# Minibinder substitutions against pyridoxine/pyridoxamine 5'-phosphate oxidase

The target is pyridoxine/pyridoxamine 5'-phosphate oxidase from Micrococcales.

Target sequence: MTLDPQDRAAIAAHVREEGRGIVATVTPDGEPEAALVGITALDDGTLIFNVVPWARKLANIEANGRAAVVVGTTARVSVQFEGAATITEGDEAEHFAAEFERLMPGSKSRYEGYEVVVVRPEWLRVYDVSHRPPLVVEAAW

Starting binder: SISELVAALRGMNDEEKQRRIEELRRMIEELEKEKNPDEEVLRALKKVMRKMFPHAGLDPEQMEQLQDLYFKAAGLAKEARRRR

Here is the predicted structure of the unmutated complex.
């Protein structure tokens, strides 16, 4: 079955099943940087990951509020996301940290002291190689 | 501007870097003594430190000092929020 980019809950379930993704960010000078992260998603499509306070990706997000994410390398379906990235604070950070722990148990102790980042995708692309030729479908969110 | 801040941080000599870390230490130590430290001040200090990590050219010892201060400020902010 082809993953529908308009079905946010189905996209989120795919992210949760994969559990890891590549996060791409841009330095203040415009240079691309990428790193592997543990990542999950809420049913509304919000992506959540944790990062140490001294990580380069955190400083990049602080500077420009943007990120791209790629999830899915072991299945026939990968998803590319582009959108707004936010370093959460206070009650919002507690909320998303709790959601992350609920979806990925054990994370609370593992990520003690980390910053909680959310990405709210504005655009995504589903690449499905279970078809010939591969299916490529996009959506704006 | 962030560009101006980044340039200023990159231009510091070792003495200036150490002085800024000592200033942050003193501010955090004073907040630690308070019964209800101002969460917004702690959040602002964390934000300054986040910009220092990648841009100030800290040596390993300075980096460790700043990391310790960051965790202390974060802990104080979390404690202050629980008391509300």

All structures and binding outcomes here are computed predictions, not assay measurements.

Candidate 1. Predicted verdict on F53L+Q67E in the binder: binding is much worse. In the parent sequence, F53 on helix 3 rests against target P53 and W54, and Q67 on helix 4 meets the same tryptophan. The variant cannot be placed reliably on the target, and either substitution could be responsible.

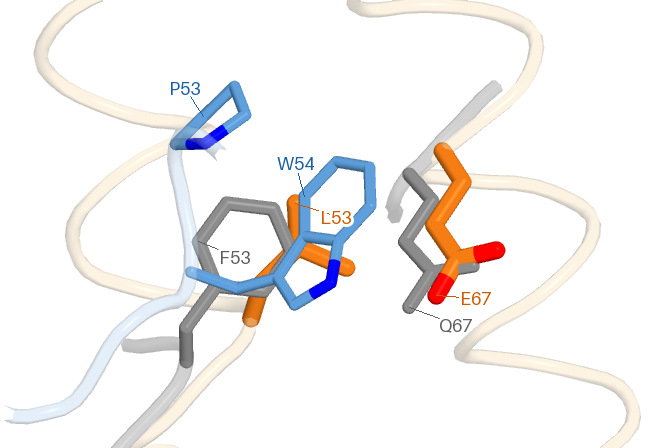
F53L+Q67E beside target P53 and W54, with old side chains in gray, new ones in orange and target residues in blue. Dashes in these pictures mark polar contacts in a single prediction; the text counts only contacts that most of the models share.

Candidate 2. Of the parent sequence and the M49F variant, the better predicted binder is the parent, by far. M49 on helix 3 has no stable contact with the target, yet the variant has no reliable binding pose. The bulkier ring may disturb the binder's own packing.

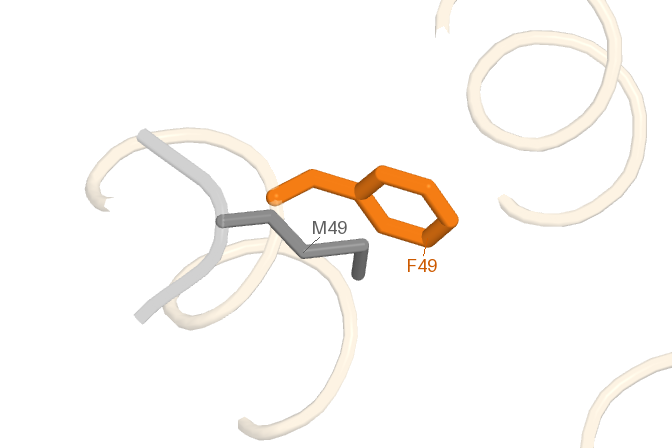
M49F, with no target residue near enough to draw.

Candidate 3. The predicted call on P54V is that it greatly enhances binding. The proline on helix 3 touches target A59, while valine also reaches target R56. Elsewhere, binder K46 gains a salt bridge to target E89, binder K78 loses its bridge to target E112, and binder R81 stops packing against target E94. Valine may fit this surface better, and it restores a backbone NH that could steady the helix. P54V is carried forward.

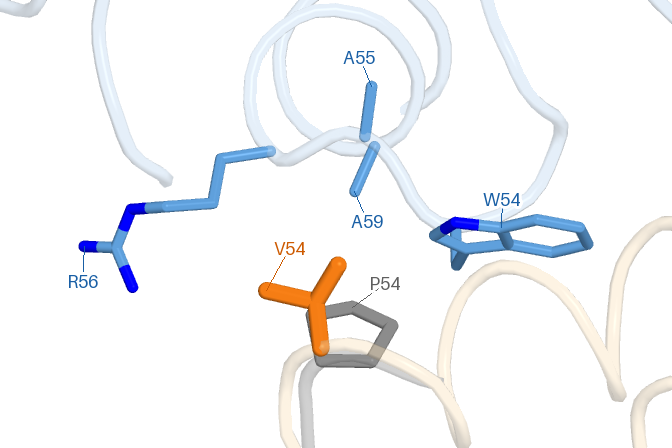
P54V with target W54, A55, R56 and A59.

Candidate 4. K51L is flagged for a predicted affinity gain. Lysine on helix 3 only grazes target E62, whereas leucine lies against target A59 and E62, and binder R50 now reaches target I87. A nonpolar side chain plausibly suits the alanine methyl and the glutamate's carbon stem. K51L joins the parent sequence.

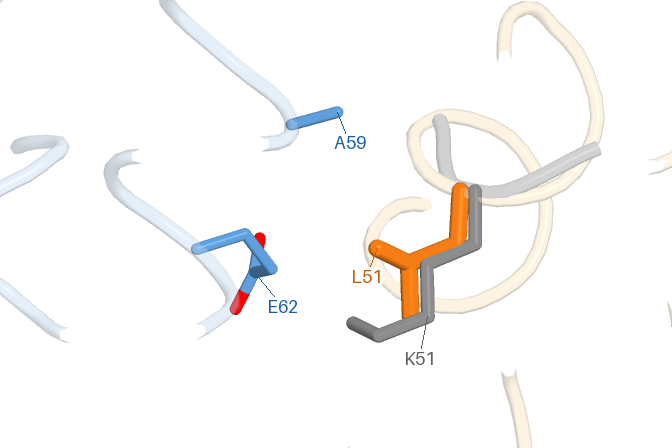
K51L with target A59 and E62.

Candidate 5. After N36K, the binder is expected to bind about as before. Neither side chain at this loop position engages the target. A salt bridge forms between binder R84 and target D91 without evident benefit, and the substitution is not kept.

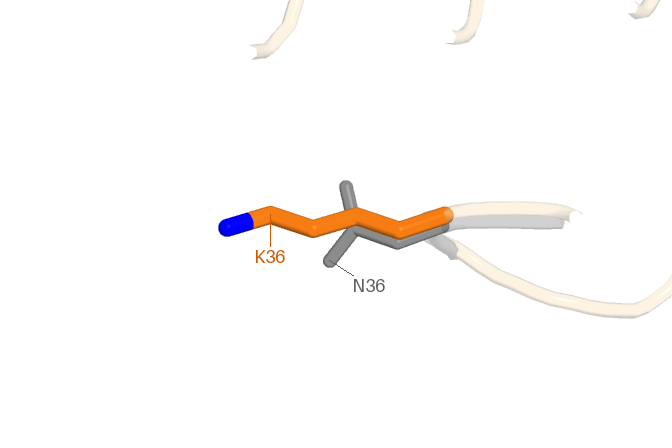
N36K, with no target residue within drawing range.

Candidate 6. R50T appears detrimental to predicted binding. From helix 3, arginine lies along target L58 and I87 and forms salt bridges with target E62 and E89. Threonine touches target L58, A59 and E62 but is short and neutral, so the lost reach and charge pairing probably explain the decline. R50 stays.

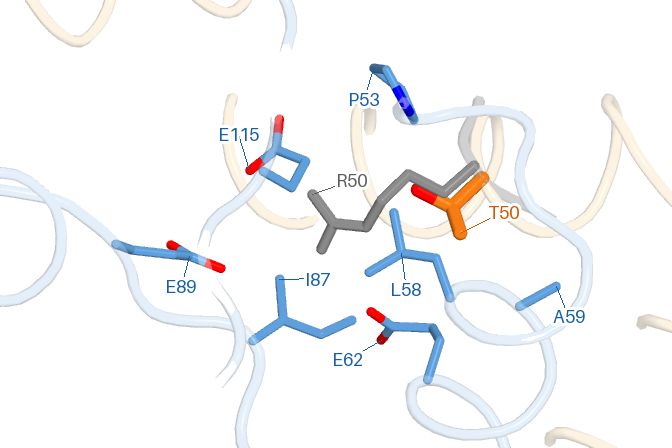
R50T among target L58, A59, E62, I87 and E89.

Candidate 7. Predicted verdict on R81L: binding holds steady. Arginine on helix 4 contacts target G90 and pairs with target E94, while leucine sits against target G90 and D91. The salt bridge seems dispensable here, or the new packing offsets its loss. The parent sequence is unchanged.

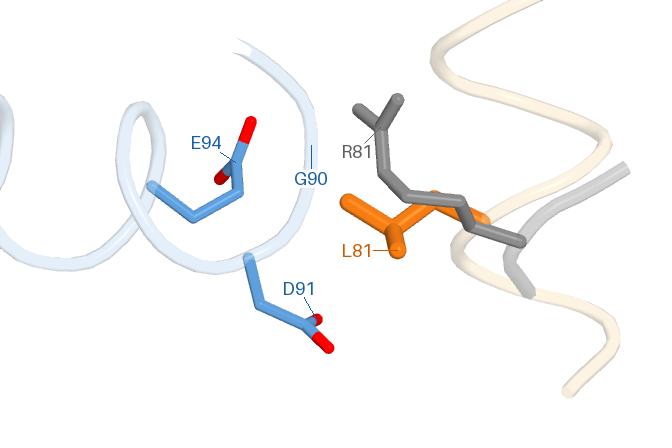
R81L with target G90, D91 and E94.

Candidate 8. Between the parent sequence and R50N+L51A, the prediction strongly favors the parent. Asparagine trades the arginine's packing and its bridges to target E62 and E89 for a hydrogen bond to the backbone of target P53. Alanine loses the leucine's hold on target A59 and E62. Both shortenings may contribute.

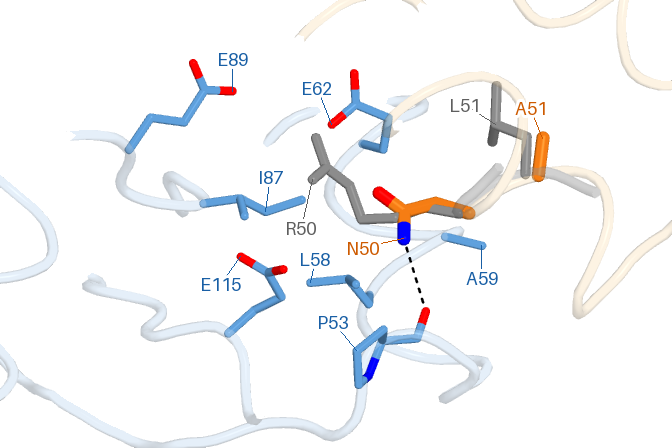
R50N+L51A among target P53, L58, A59, E62, I87 and E89.

Candidate 9. For F53L alone, the predicted call is sharply reduced binding. Leucine keeps target W54 but loses target P53. Neighboring contacts rearrange: despite some new ones, binder R50, L51 and V54 lose target I87, A59 and R56, respectively. The flat aromatic ring may be needed to span the proline and tryptophan and seat helix 3, and F53 stays.

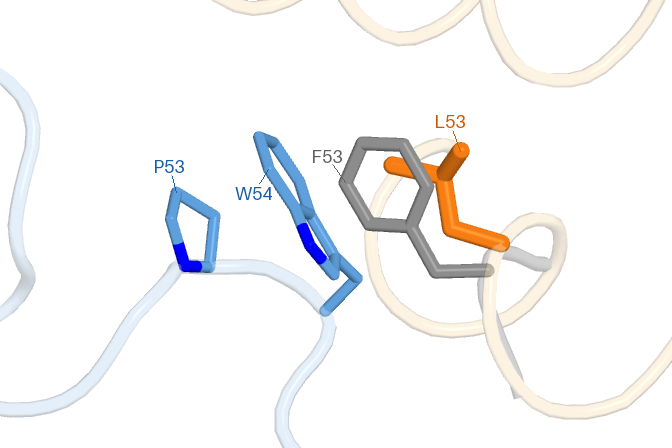
F53L with target P53 and W54.

Candidate 10. The flag on I2Q+R43K is a large predicted affinity loss. On helix 1, glutamine retains the isoleucine's contact with target A63 and adds a hydrogen bond to the backbone of target E62. On helix 3, lysine meets target E89 as arginine does. These contacts do not explain the loss, and neither substitution is kept.

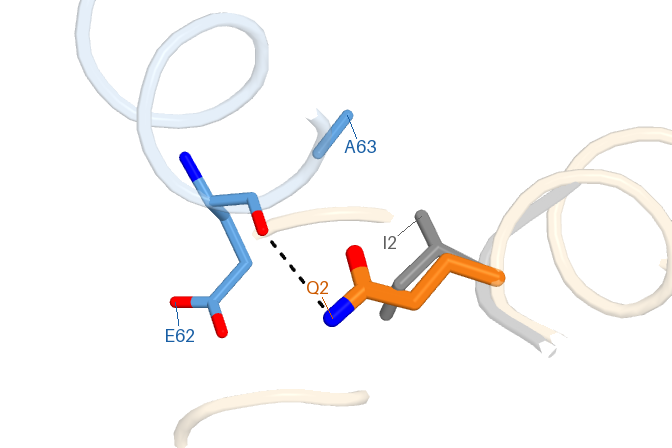
I2Q with target E62 and A63.

Candidate 11. After F53E, the binder is predicted to bind far more loosely. Phenylalanine covers target P53 and W54, but with glutamate no dependable pose emerges. A carboxylate is probably a poor partner for these largely nonpolar rings. The parent sequence stands.

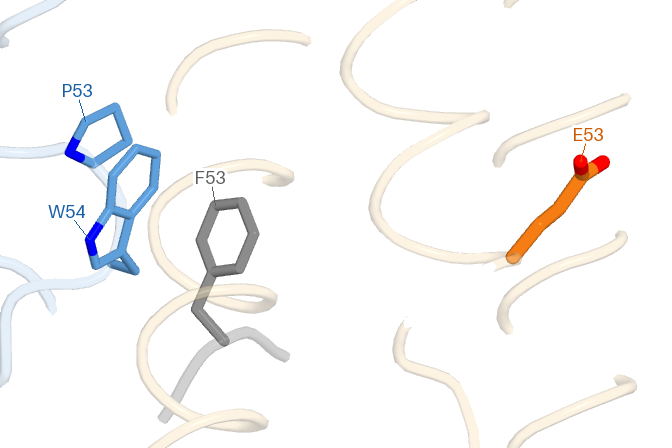
F53E near target P53 and W54, with the variant laid onto the parent's pose.

Candidate 12. R43A+Q67K appears beneficial to predicted binding. Alanine only brushes target E89, where arginine makes fuller contact, and lysine lies against target W54 as glutamine does. The bridge from binder R84 to target D91 also forms. Lysine could interact favorably with the indole ring or the generally acidic target, but neither substitution can be credited separately. Both enter the parent sequence.

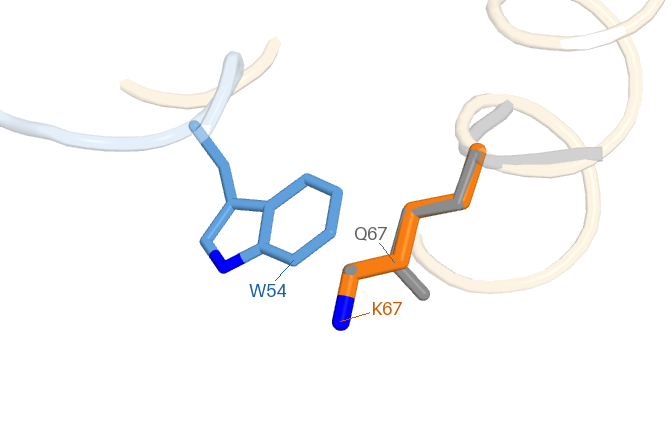
Q67K with target W54.

Candidate 13. Predicted verdict on R10A: binding worsens. Arginine on helix 1 forms a salt bridge with target D29, while alanine makes no lasting contact. A new bridge from binder K47 to target E62 apparently fails to compensate. R10 stays.

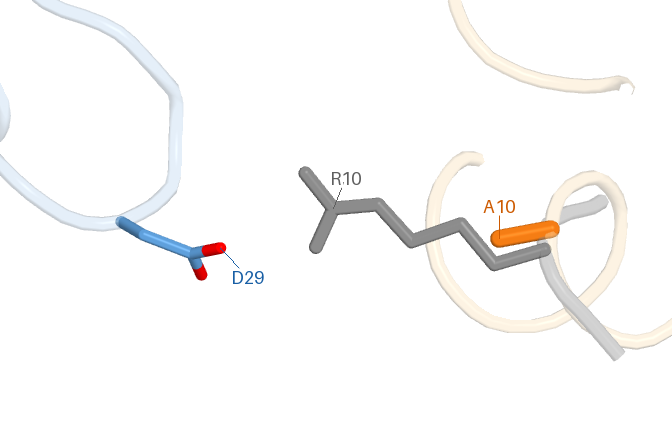
R10A with target D29.

Candidate 14. Of the parent sequence and the A43L variant, neither is predicted to be the clearly better binder. Leucine restores packing against target E89, which alanine scarcely reaches, so extra contact here seems to add little. A43 is retained.

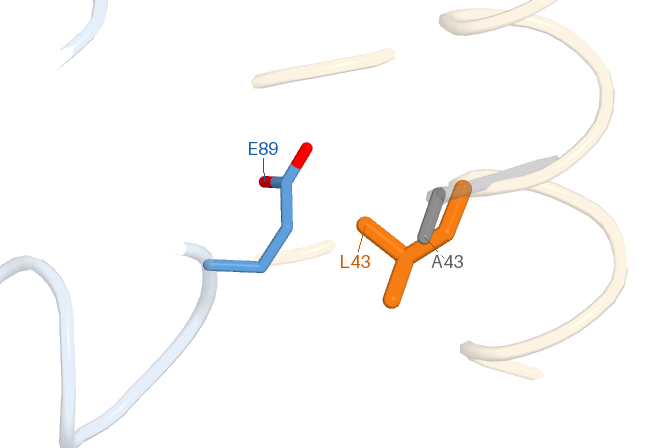
A43L with target E89.

Candidate 15. The computed call on R50F is that it greatly reduces binding. The ring touches target P53, L58 and E62 but cannot reproduce the arginine's salt bridges. The binder shifts and makes some new contacts, while its I2, R10 and K46 lose target A63, D29 and E89, respectively. Bulk alone seems insufficient in this acidic patch, and R50 stays.

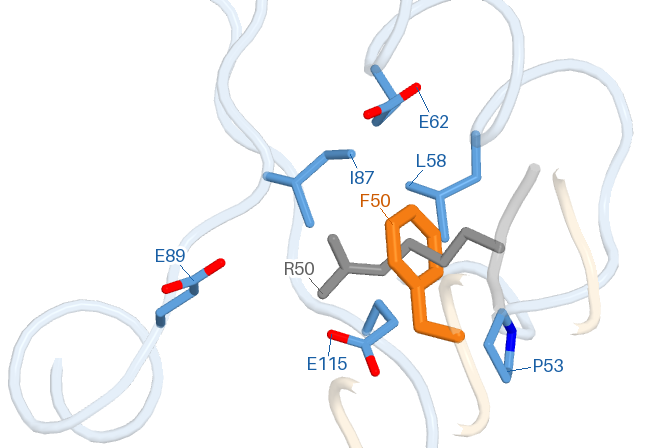
R50F among target P53, L58, E62, I87 and E89.

Candidate 16. Y70R+F71K is flagged for a large drop in predicted affinity. On helix 4, arginine keeps the tyrosine's contact with target P53 and replaces its hydrogen bond to target E115 with a salt bridge. Lysine meets target E112, leaving the phenylalanine's site on target P53, W54 and G113. Lost aromatic packing is a plausible cause, though each substitution's share is unknown. Neither is kept.

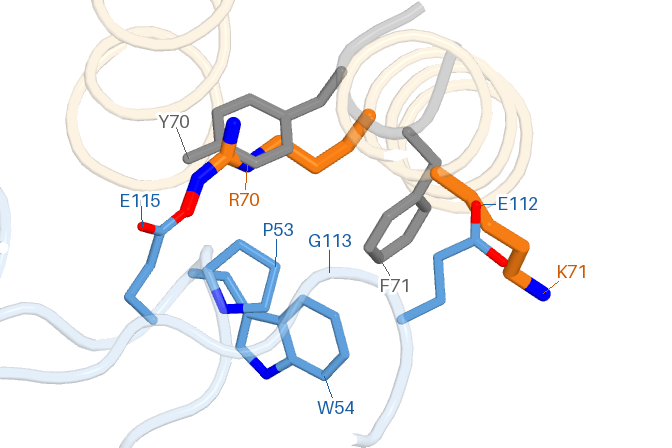
Y70R+F71K with target P53, W54, E112, G113 and E115.

Candidate 17. After R10E+R81K, the binder is expected to bind much more weakly. Glutamate loses the bridge to target D29 and may repel it. Lysine keeps target G90 and D91 but loses target E94, and binder R84 no longer pairs with target D91. R10A and R81L point toward position 10 as the more sensitive site, although this candidate does not isolate it. The parent sequence stands.

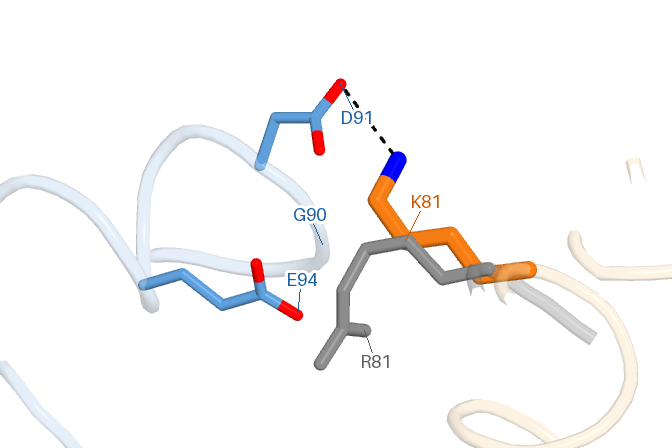
R81K with target G90, D91 and E94.

Candidate 18. R50Y+M63Y appears highly detrimental to modelled binding. The binder adopts a different pose, with Y50 against target P53 and W54 instead of the arginine's partners. On helix 4, Y63 packs and hydrogen-bonds with target W54, which methionine only skims. These contacts probably cannot replace the original anchoring, and the pair is dropped.

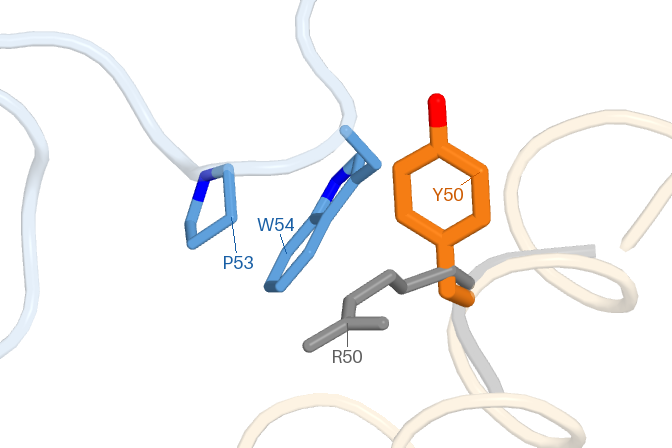
R50Y near target P53 and W54, with the parent binder laid onto the variant's pose.

Candidate 19. Predicted verdict on K67Q+R84K: binding is much worse. Glutamine still touches target W54, but lysine at the binder's C-terminus loses the bridge to target D91, and binder R81 loses its packing against target E94. Either the lost charge at position 67 or the looser terminus could matter. Neither substitution is kept.

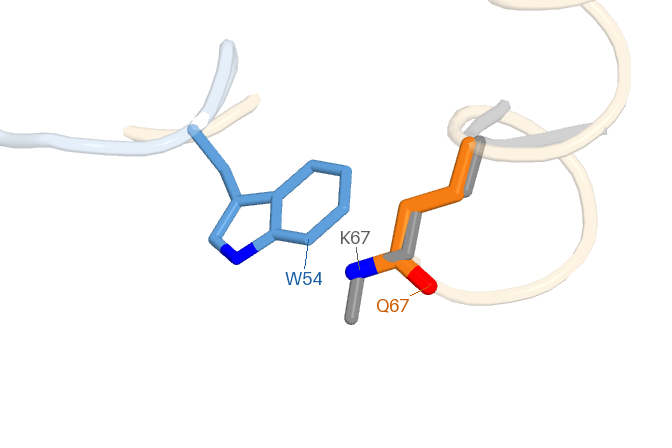
K67Q with target W54.

The best design overall carries R43A+K51L+P54V+Q67K. It is predicted to bind far better than the starting binder, with a confidently modelled interface.

Final binder: SISELVAALRGMNDEEKQRRIEELRRMIEELEKEKNPDEEVLAALKKVMRLMFVHAGLDPEQMEQLKDLYFKAAGLAKEARRRR

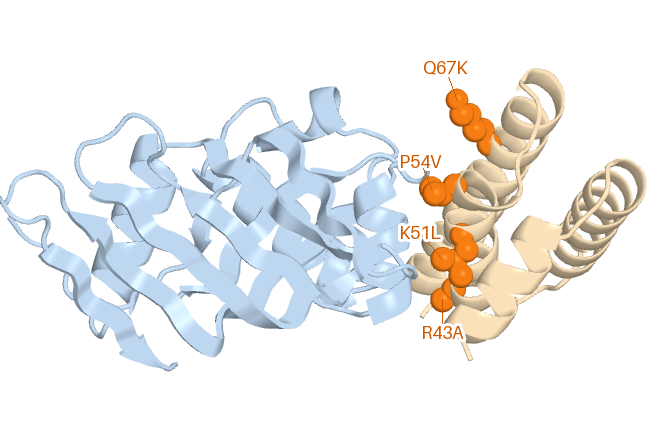
The final complex, with the target in pale blue, the binder in pale orange and side chains that differ from the start as orange spheres.

Against this target, the predictions favor aromatic packing surrounded by long, positive side chains. Binder F53, Y70 and F71 cover the patch around target P53 and W54, with binder K67 alongside. The evidence is clearest for F53, since the others change only in pairs. Next to this patch, aliphatic side chains at binder positions 51 and 54 suit the target helix around A59.

Arginine is favored at binder position 50, where it spans target L58 and I87 and pairs with target E62 and E89, and at position 10, opposite target D29. Binder R81 and R84 face the acidic patch of target D91 and E94, though their individual value is less certain. Binder position 43 accepts alanine or leucine about equally.

The predictions argue against leucine or glutamate at binder position 53, short or aromatic replacements for R50, removing the positive charge at position 10, and making both 70 and 71 basic. They also disfavor phenylalanine at binder position 49, even though the methionine there makes no regular contact with the target.